# Side-chain replacements in a minibinder against the DUF7716 domain-containing protein

Target, DUF7716 domain-containing protein: MTNQMKKIKFADVLSDVANLDWEDALYLPKNKEEWGLNCEAIIENPDNYEDCDVDDNPVAMSKINYRYVLLCDDLLSIIKNLQEQSAWYDLDNAYKAFIFYFENDSFIKLNA

Starting binder: MSIYAHPRFPERVQRIIYRIKALFKRLTRLLSDDADSEEVYRVIDEIGRLLDELEEVYREGGNEEVLEYIEKTRRIHARRLKRILRYIEKRR

Predicted starting complex, target first:
Amino acid sequence: MTNQMKKIKFADVLSDVANLDWEDALYLPKNKEEWGLNCEAIIENPDNYEDCDVDDNPVAMSKINYRYVLLCDDLLSIIKNLQEQSAWYDLDNAYKAFIFYFENDSFIKLNA
Amino acid sequence: MSIYAHPRFPERVQRIIYRIKALFKRLTRLLSDDADSEEVYRVIDEIGRLLDELEEVYREGGNEEVLEYIEKTRRIHARRLKRILRYIEKRR
Repeated sequence: MTNQMKKIKFADVLSDVANLDWEDALYLPKNKEEWGLNCEAIIENPDNYEDCDVDDNPVAMSKINYRYVLLCDDLLSIIKNLQEQSAWYDLDNAYKAFIFYFENDSFIKLNA
Repeated sequence: MSIYAHPRFPERVQRIIYRIKALFKRLTRLLSDDADSEEVYRVIDEIGRLLDELEEVYREGGNEEVLEYIEKTRRIHARRLKRILRYIEKRR
């Protein structure tokens, strides 16, 4: 059992999605205006928490102004989809694909 | 392809998972709006039915990678449903 509040730069999460555990979830600051490649993310198994709110957000995350965002499985799918569309992959495009998926429940189309 | 959340898997599996995710979003809105409990439990029942459908697809067999994904994703969403049911119980 390690520190459940370990923060990782979101850019590092997106650059190494293959090493994420499928069962873990992504948590980001509640205020979406703070989101970006340089913000700190938390990757944690949601089953480590007993008390959650209606959005499946653990009470412990709410206390530090973090919120559930997506499953790590979703992040893997987003990055794989992006790589199939583009001969090149960079973190700015990865972040845009993530935001598009979060907002639209669908994958970004780069030549749209 | 662009209408499904998980393009790396068969369309049937993708459709079920997309529907489950949409229903969780609806459930969250209903609970946040203090909606009628009949509507809340109707959505919960439909999520449960879709989870049962994933189990049936798993039992039909097929590609090992797809079966592993079905098992894991069913477990994840079933556990999420349990957490929401616990939330509802604590608030009622």

All structures and outcomes here were predicted by a model, and none was checked by experiment.

## Step 1: Phe6, Ala80 and Phe90

Phenylalanine in place of the binder's His6 and Lys90, with alanine in place of Arg80, probably impaired binding, and severely so in the prediction. Loop residue His6 had hydrogen-bonded to target Asp73 and Ser77. On helix 3, Lys90 had formed a salt bridge with target Asp51, while Arg80 grazed target Asp55 and Asp56. The variant could not be placed reliably and was dropped, with no single replacement identifiable as the cause.

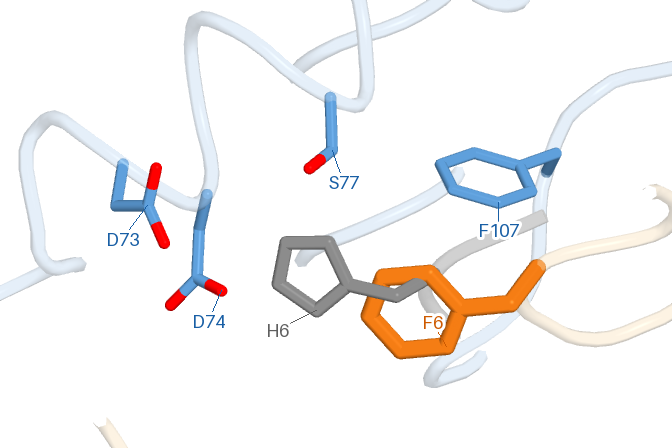
Phenylalanine (orange) in place of binder His6 (gray), with target Asp73, Asp74, Ser77 and Phe107 (blue). Each close-up shows one of several predicted models, with close polar atoms joined by dashes; the description keeps to bonds found in a majority of the models.

## Step 2: Val5, Trp18 and Arg90

Valine in place of Ala5, tryptophan in place of Tyr18 and arginine in place of Lys90: essentially no change in predicted binding. Binder positions 5 and 18 lost only marginal contacts, and Arg90, still positive, preserved the salt bridge to target Asp51. The starting design stayed.

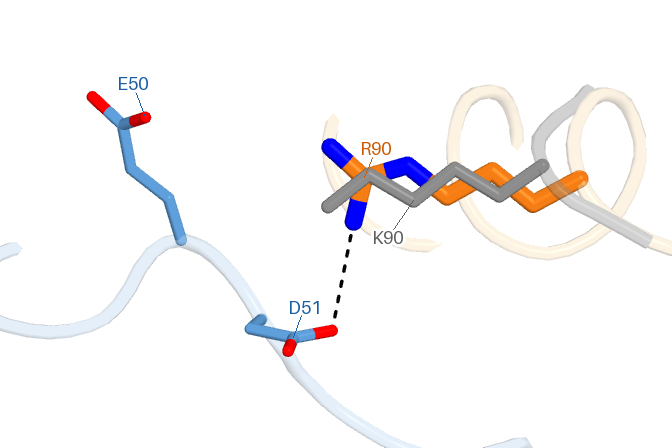
Arginine in place of binder Lys90, with target Glu50 and Asp51.

## Step 3: Leu6 and Gly8

According to the structural model, leucine in place of His6 and glycine in place of Arg8 left binding about the same. Neither new loop residue held a lasting contact, although binder Tyr69 gained packing against target Asp73. The histidine's hydrogen bonds therefore seemed dispensable. Neither replacement was kept.

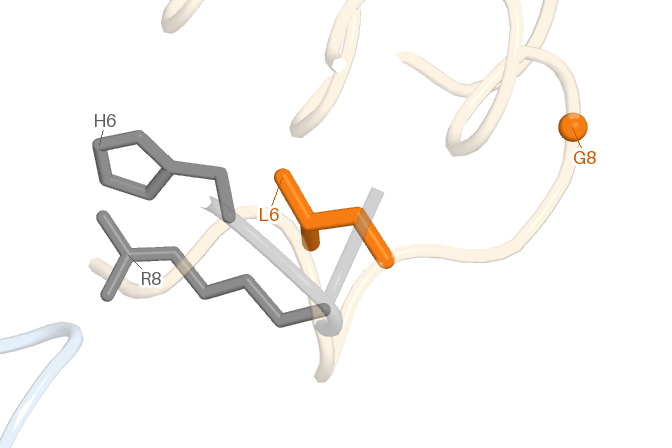
Leucine and glycine in place of binder His6 and Arg8, with the old binder overlaid on the new pose.

## Step 4: Arg72 and Met84

The modeled complex suggested that arginine in place of Lys72 and methionine in place of Ile84 tightened binding. Like the lysine, Arg72 lay against target Trp22, but it also formed a salt bridge with target Asp73. Further along helix 3, Met84 met target Val54 and Asp56, where isoleucine had made no stable contact. Binder Thr28 also gained a hydrogen bond to the backbone of target Val54. Longer reach may have helped at either replaced position, and both were carried forward.

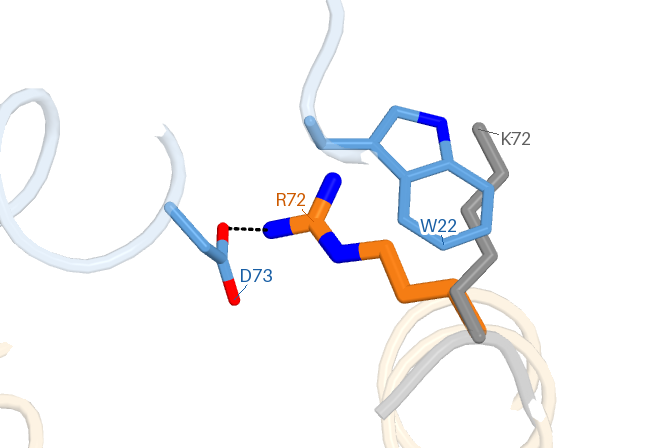
Arginine in place of binder Lys72, with target Trp22 and Asp73.

## Step 5: Tyr72 and Tyr90

Tyrosine in place of both Arg72 and Lys90 probably impaired binding, with a large predicted loss against the best design so far. No dependable complex emerged, and the pair was discarded. Neutral rings could not reproduce the salt bridges to target Asp73 and Asp51, a plausible reason for the decline.

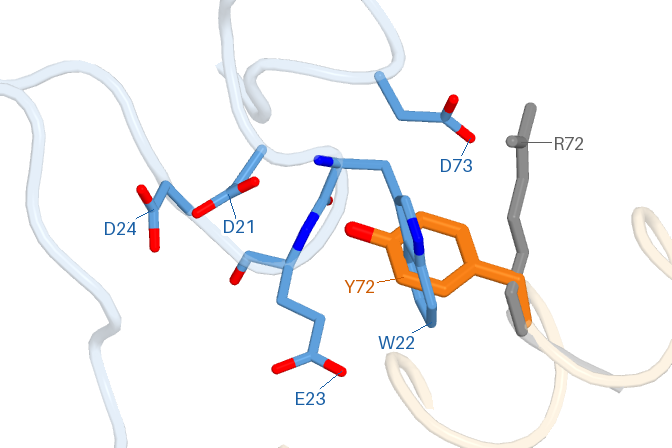
Tyrosine in place of binder Arg72, overlaid on the earlier pose, with target Trp22, Glu23 and Asp73.

## Step 6: Arg21 and Tyr77

Arginine in place of Lys21 and tyrosine in place of His77: a better predicted binder. On helix 1, Arg21 kept the salt bridge to target Asp74 and recovered a hydrogen bond to target Tyr101 that lysine had made in the starting design. Arginine's broad guanidinium group can serve several partners at once. Binder position 77 had no consistent contact before or after, so its contribution was unclear. Both were kept.

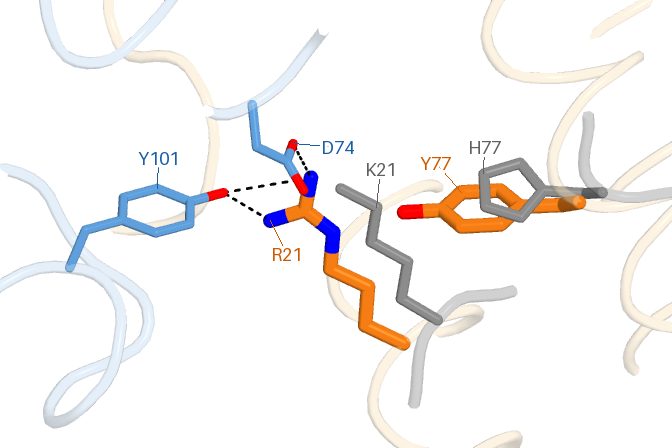
Arginine and tyrosine in place of binder Lys21 and His77, with target Asp74 and Tyr101.

## Step 7: Leu25 and Asn83

According to the structural model, leucine in place of Lys25 and asparagine in place of Arg83 greatly decreased binding. Lys25 had paired with target Asp105, while Arg83 had rested on target Pro46 and bridged its acidic neighbors Asp47 and Asp56. Losing either positive charge could have been responsible. The variant had no trustworthy bound arrangement and was set aside.

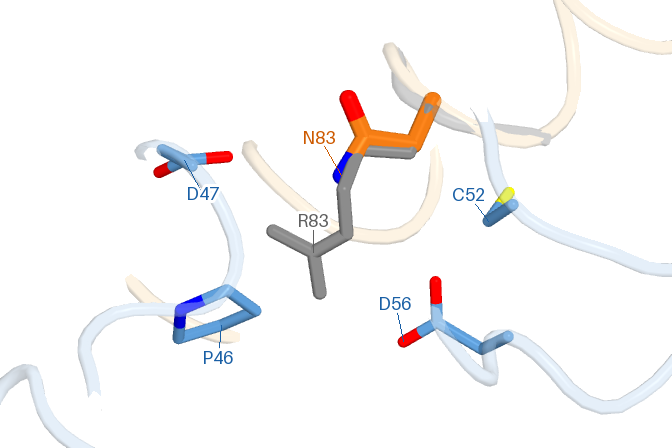
Asparagine in place of binder Arg83, overlaid on the earlier pose, with target Pro46, Asp47 and Asp56.

## Step 8: Asn83 and Phe87

Modeling suggested that asparagine in place of Arg83 and phenylalanine in place of Tyr87 sharply loosened binding. The binder's placement was again uncertain, and neither was kept. Tyr87 had lain against target Cys52, Asp53 and Val54. Because phenylalanine preserves that ring, suspicion fell on the repeated loss of Arg83, though the missing hydroxyl could also have mattered.

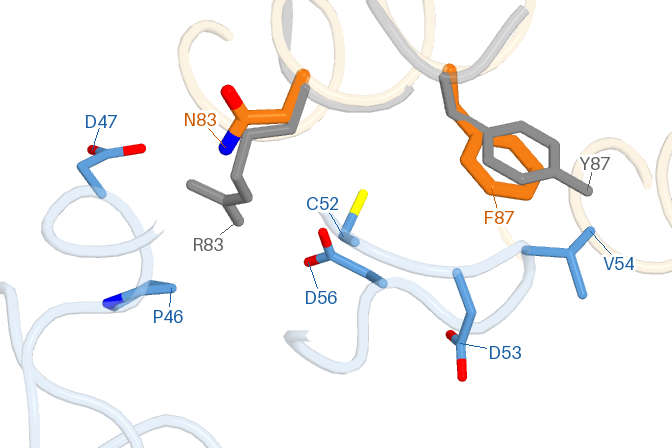
Asparagine and phenylalanine in place of binder Arg83 and Tyr87, overlaid on the earlier pose, with target Asp47, Val54 and Asp56.

## Step 9: Asn75, Asn80 and Glu86

Asparagine in place of Arg75 and Arg80, with glutamate in place of Arg86, probably impaired binding, by a wide computed margin. These arginines had respectively touched target Trp22, paired with target Asp56 and hydrogen-bonded to the backbone of target Glu50. Stripping positive charge from helix 3 likely suited this acidic surface poorly. The variant lacked a reliable pose and was dropped.

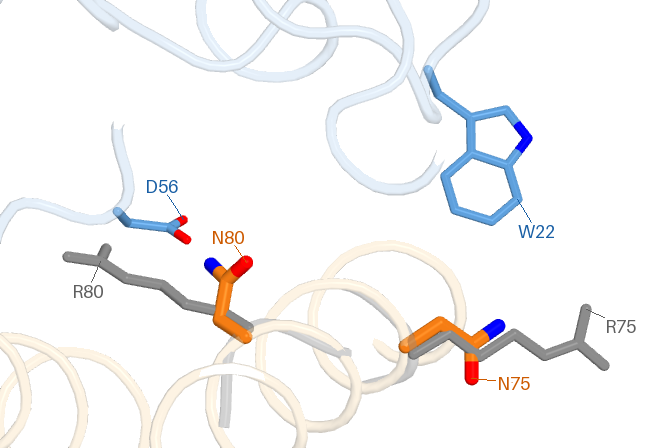
Asparagine in place of binder Arg75 and Arg80, overlaid on the earlier pose, with target Trp22 and Asp56.

## Step 10: Glu25 and Met65

Glutamate in place of Lys25 and methionine in place of Glu65: a far worse predicted binder. The original residues had formed salt bridges with target Asp105 and Lys80, respectively. Glu25 may have turned attraction into repulsion, while Met65 offered no charge, but the complex was too uncertain to inspect. Both were rejected.

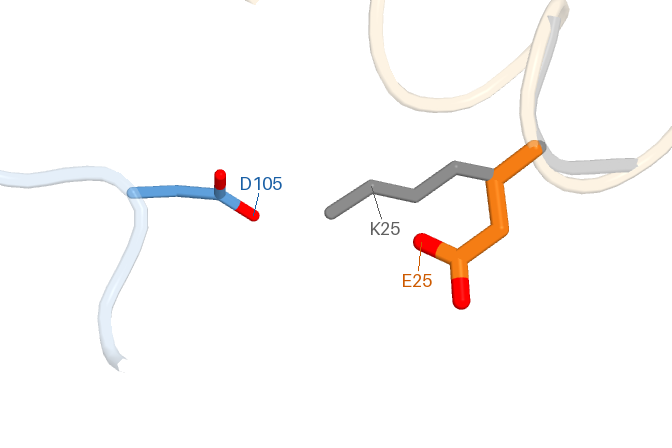
Glutamate in place of binder Lys25, overlaid on the earlier pose, with target Asp105.

## Step 11: Ser28 and Leu76

According to the structural model, serine in place of Thr28 and leucine in place of Ile76 increased binding. Ser28 retained the hydrogen bond to the backbone of target Val54 but gave up threonine's packing. Leu76 added target Glu23 to the existing contacts with target Trp22 and Leu71, perhaps because branching farther from the backbone fitted better. Binder Tyr87 lost touch with target Cys52. Both replacements entered the best design so far.

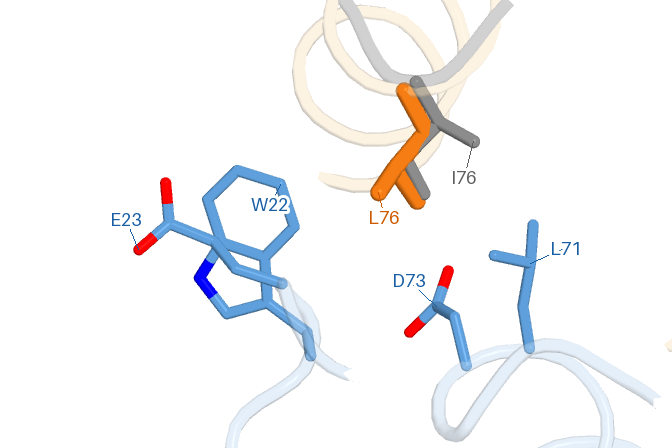
Leucine in place of binder Ile76, with target Trp22, Glu23, Leu71 and Asp73.

## Step 12: Tyr21, Ile31 and Tyr75

The modeled complex suggested that tyrosine in place of Arg21 and Arg75, with isoleucine in place of Leu31, loosened binding. Arg21 had by then engaged the target's Asp74, Asp105 and Tyr101, whereas Tyr21 reached only Asp105, without a salt bridge. Ile31 still touched target Val54, and Tyr75 added a hydrogen bond to target Glu23. The lost charge pairing may have outweighed such gains, and none was kept.

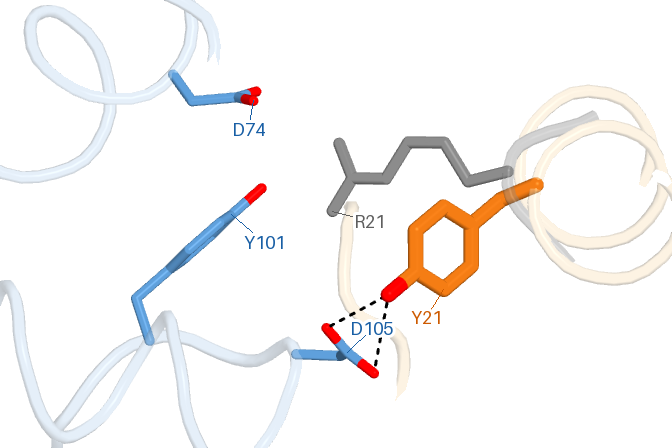
Tyrosine in place of binder Arg21, with target Asp74, Tyr101 and Asp105.

## Step 13: Gly8 and Leu84

Glycine in place of Arg8 and leucine in place of Met84 probably made no difference to binding, as modeled. Glycine removed a positive charge near target Lys80, and binder position 84 shifted its packing from target Asp56 to Val54. These effects may have been small or canceled out. The best design so far stood.

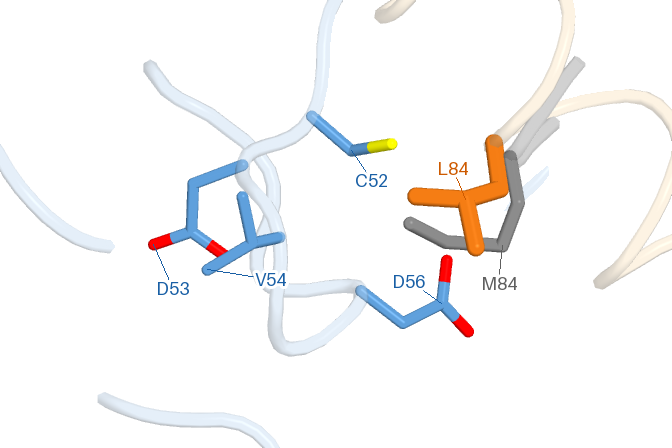
Leucine in place of binder Met84, with target Cys52, Asp53, Val54 and Asp56.

## Step 14: Glu25 and Gln83

Glutamate in place of Lys25 and glutamine in place of Arg83: a much worse binder by prediction. No convincing pose was found, and both were discarded. Neither could supply the positive charge that had paired with the target's Asp105 or its Asp47 and Asp56, a likely cause shared with step 7.

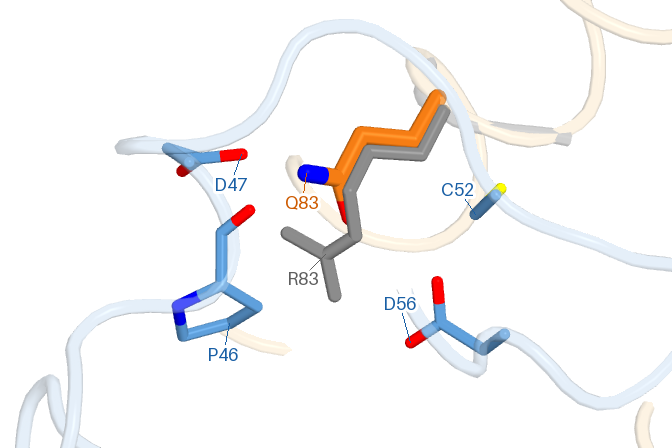
Glutamine in place of binder Arg83, overlaid on the earlier pose, with target Pro46, Asp47 and Asp56.

## Step 15: Asn21 and Lys83

According to the structural model, asparagine in place of Arg21 and lysine in place of Arg83 strongly decreased binding. The variant could not be positioned with confidence and was dropped. Lysine kept the charge but may have spanned target Asp47 and Asp56 less well. Alternatively, losing the salt bridges from binder Arg21 could have explained the whole decline.

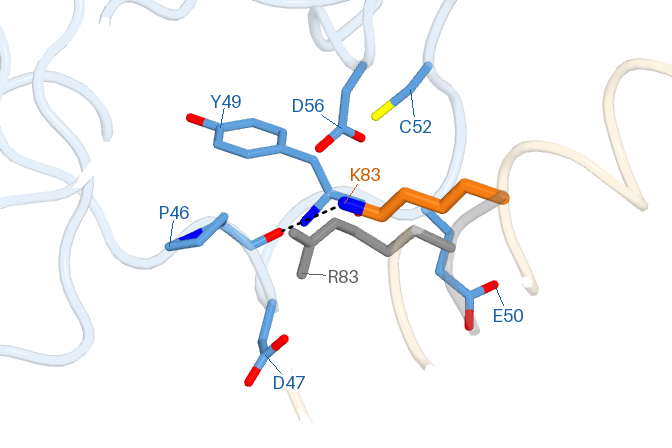
Lysine in place of binder Arg83, with target Pro46, Asp47, Glu50 and Asp56.

## Step 16: Tyr9, Arg22 and Ile75

The modeled complex suggested that tyrosine in place of Phe9, arginine in place of Ala22 and isoleucine in place of Arg75 tightened binding. Unlike alanine, Arg22 formed a salt bridge with target Asp105, against which binder Tyr18 and Arg21 now also packed. Ile75 maintained contact with target Trp22, suggesting that charge was unnecessary there, while Tyr9 merely brushed target Ser77. The new salt bridge was an appealing explanation but was never isolated. All three were retained.

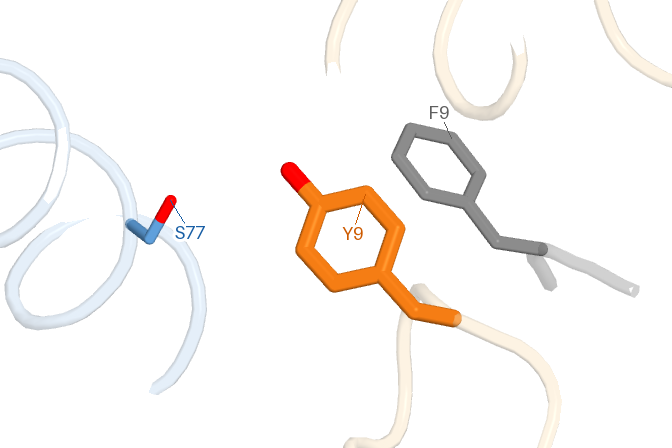
Tyrosine in place of binder Phe9, with target Ser77.

## Step 17: Gln4 and Ala80

Glutamine in place of Tyr4 and alanine in place of Arg80 probably impaired binding, and the predicted loss was large. Loop residue Tyr4 had held no persistent contact, so losing the salt bridge from Arg80 to target Asp56 seemed the likelier cause. The variant gave no reliable complex and was not kept.

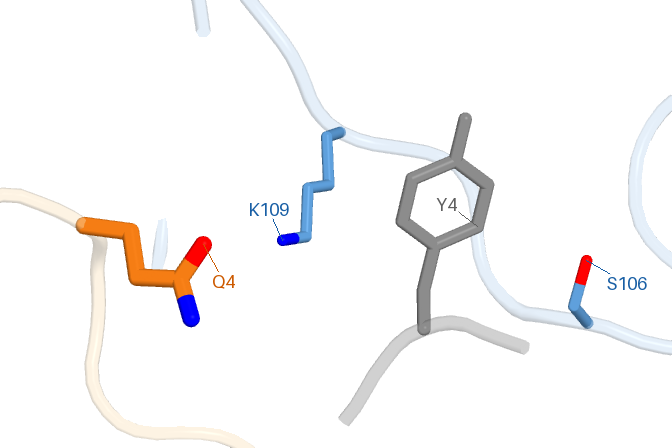
Glutamine in place of binder Tyr4, overlaid on the earlier pose, with target Ser106 and Lys109.

## The final design and what the target wants

The best design overall came from step 16 and was predicted to bind far better than the start. It carried Tyr9, Arg21, Arg22, Ser28, Arg72, Ile75, Leu76, Tyr77 and Met84.

Final binder: MSIYAHPRYPERVQRIIYRIRRLFKRLSRLLSDDADSEEVYRVIDEIGRLLDELEEVYREGGNEEVLEYIERTRILYARRLKRMLRYIEKRR

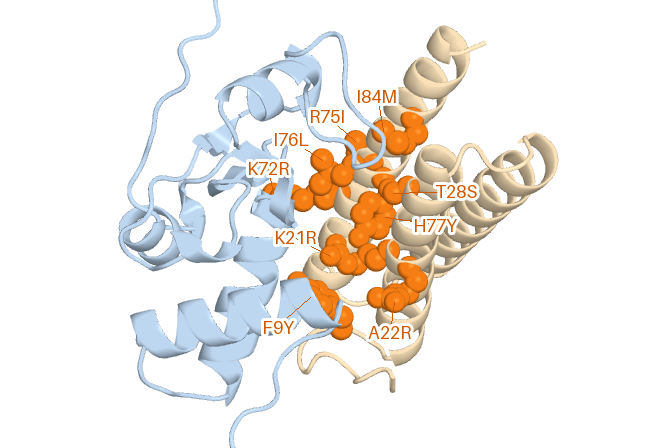
The final complex, with the target pale blue, the binder pale orange and side chains that differ from the start as orange spheres.

The predictions favored long, positive side chains facing the target's acidic patches. On binder helix 1, Arg21, Arg22 and Lys25 converged on target Asp105, with Arg21 also reaching target Asp74. On helix 3, Arg72 paired with target Asp73, Arg80 with target Asp56, and Arg83 with target Asp47 and Asp56. Either lysine or arginine at binder position 90 suited target Asp51.

Around those charges, the favored design used nonpolar packing: Ile75 and Leu76 against target Trp22, Leu31 and Tyr87 against target Val54, and methionine at position 84, where leucine was also tolerated. A small hydroxyl-bearing residue at binder position 28 met the target backbone.

The predictions argued against neutralizing or reversing the salt-bridging charges. Every variant that gave up binder Arg21, Lys25, Arg72, Arg80 or Arg83 fared worse, although each also carried other replacements, so the importance of any one remained an inference.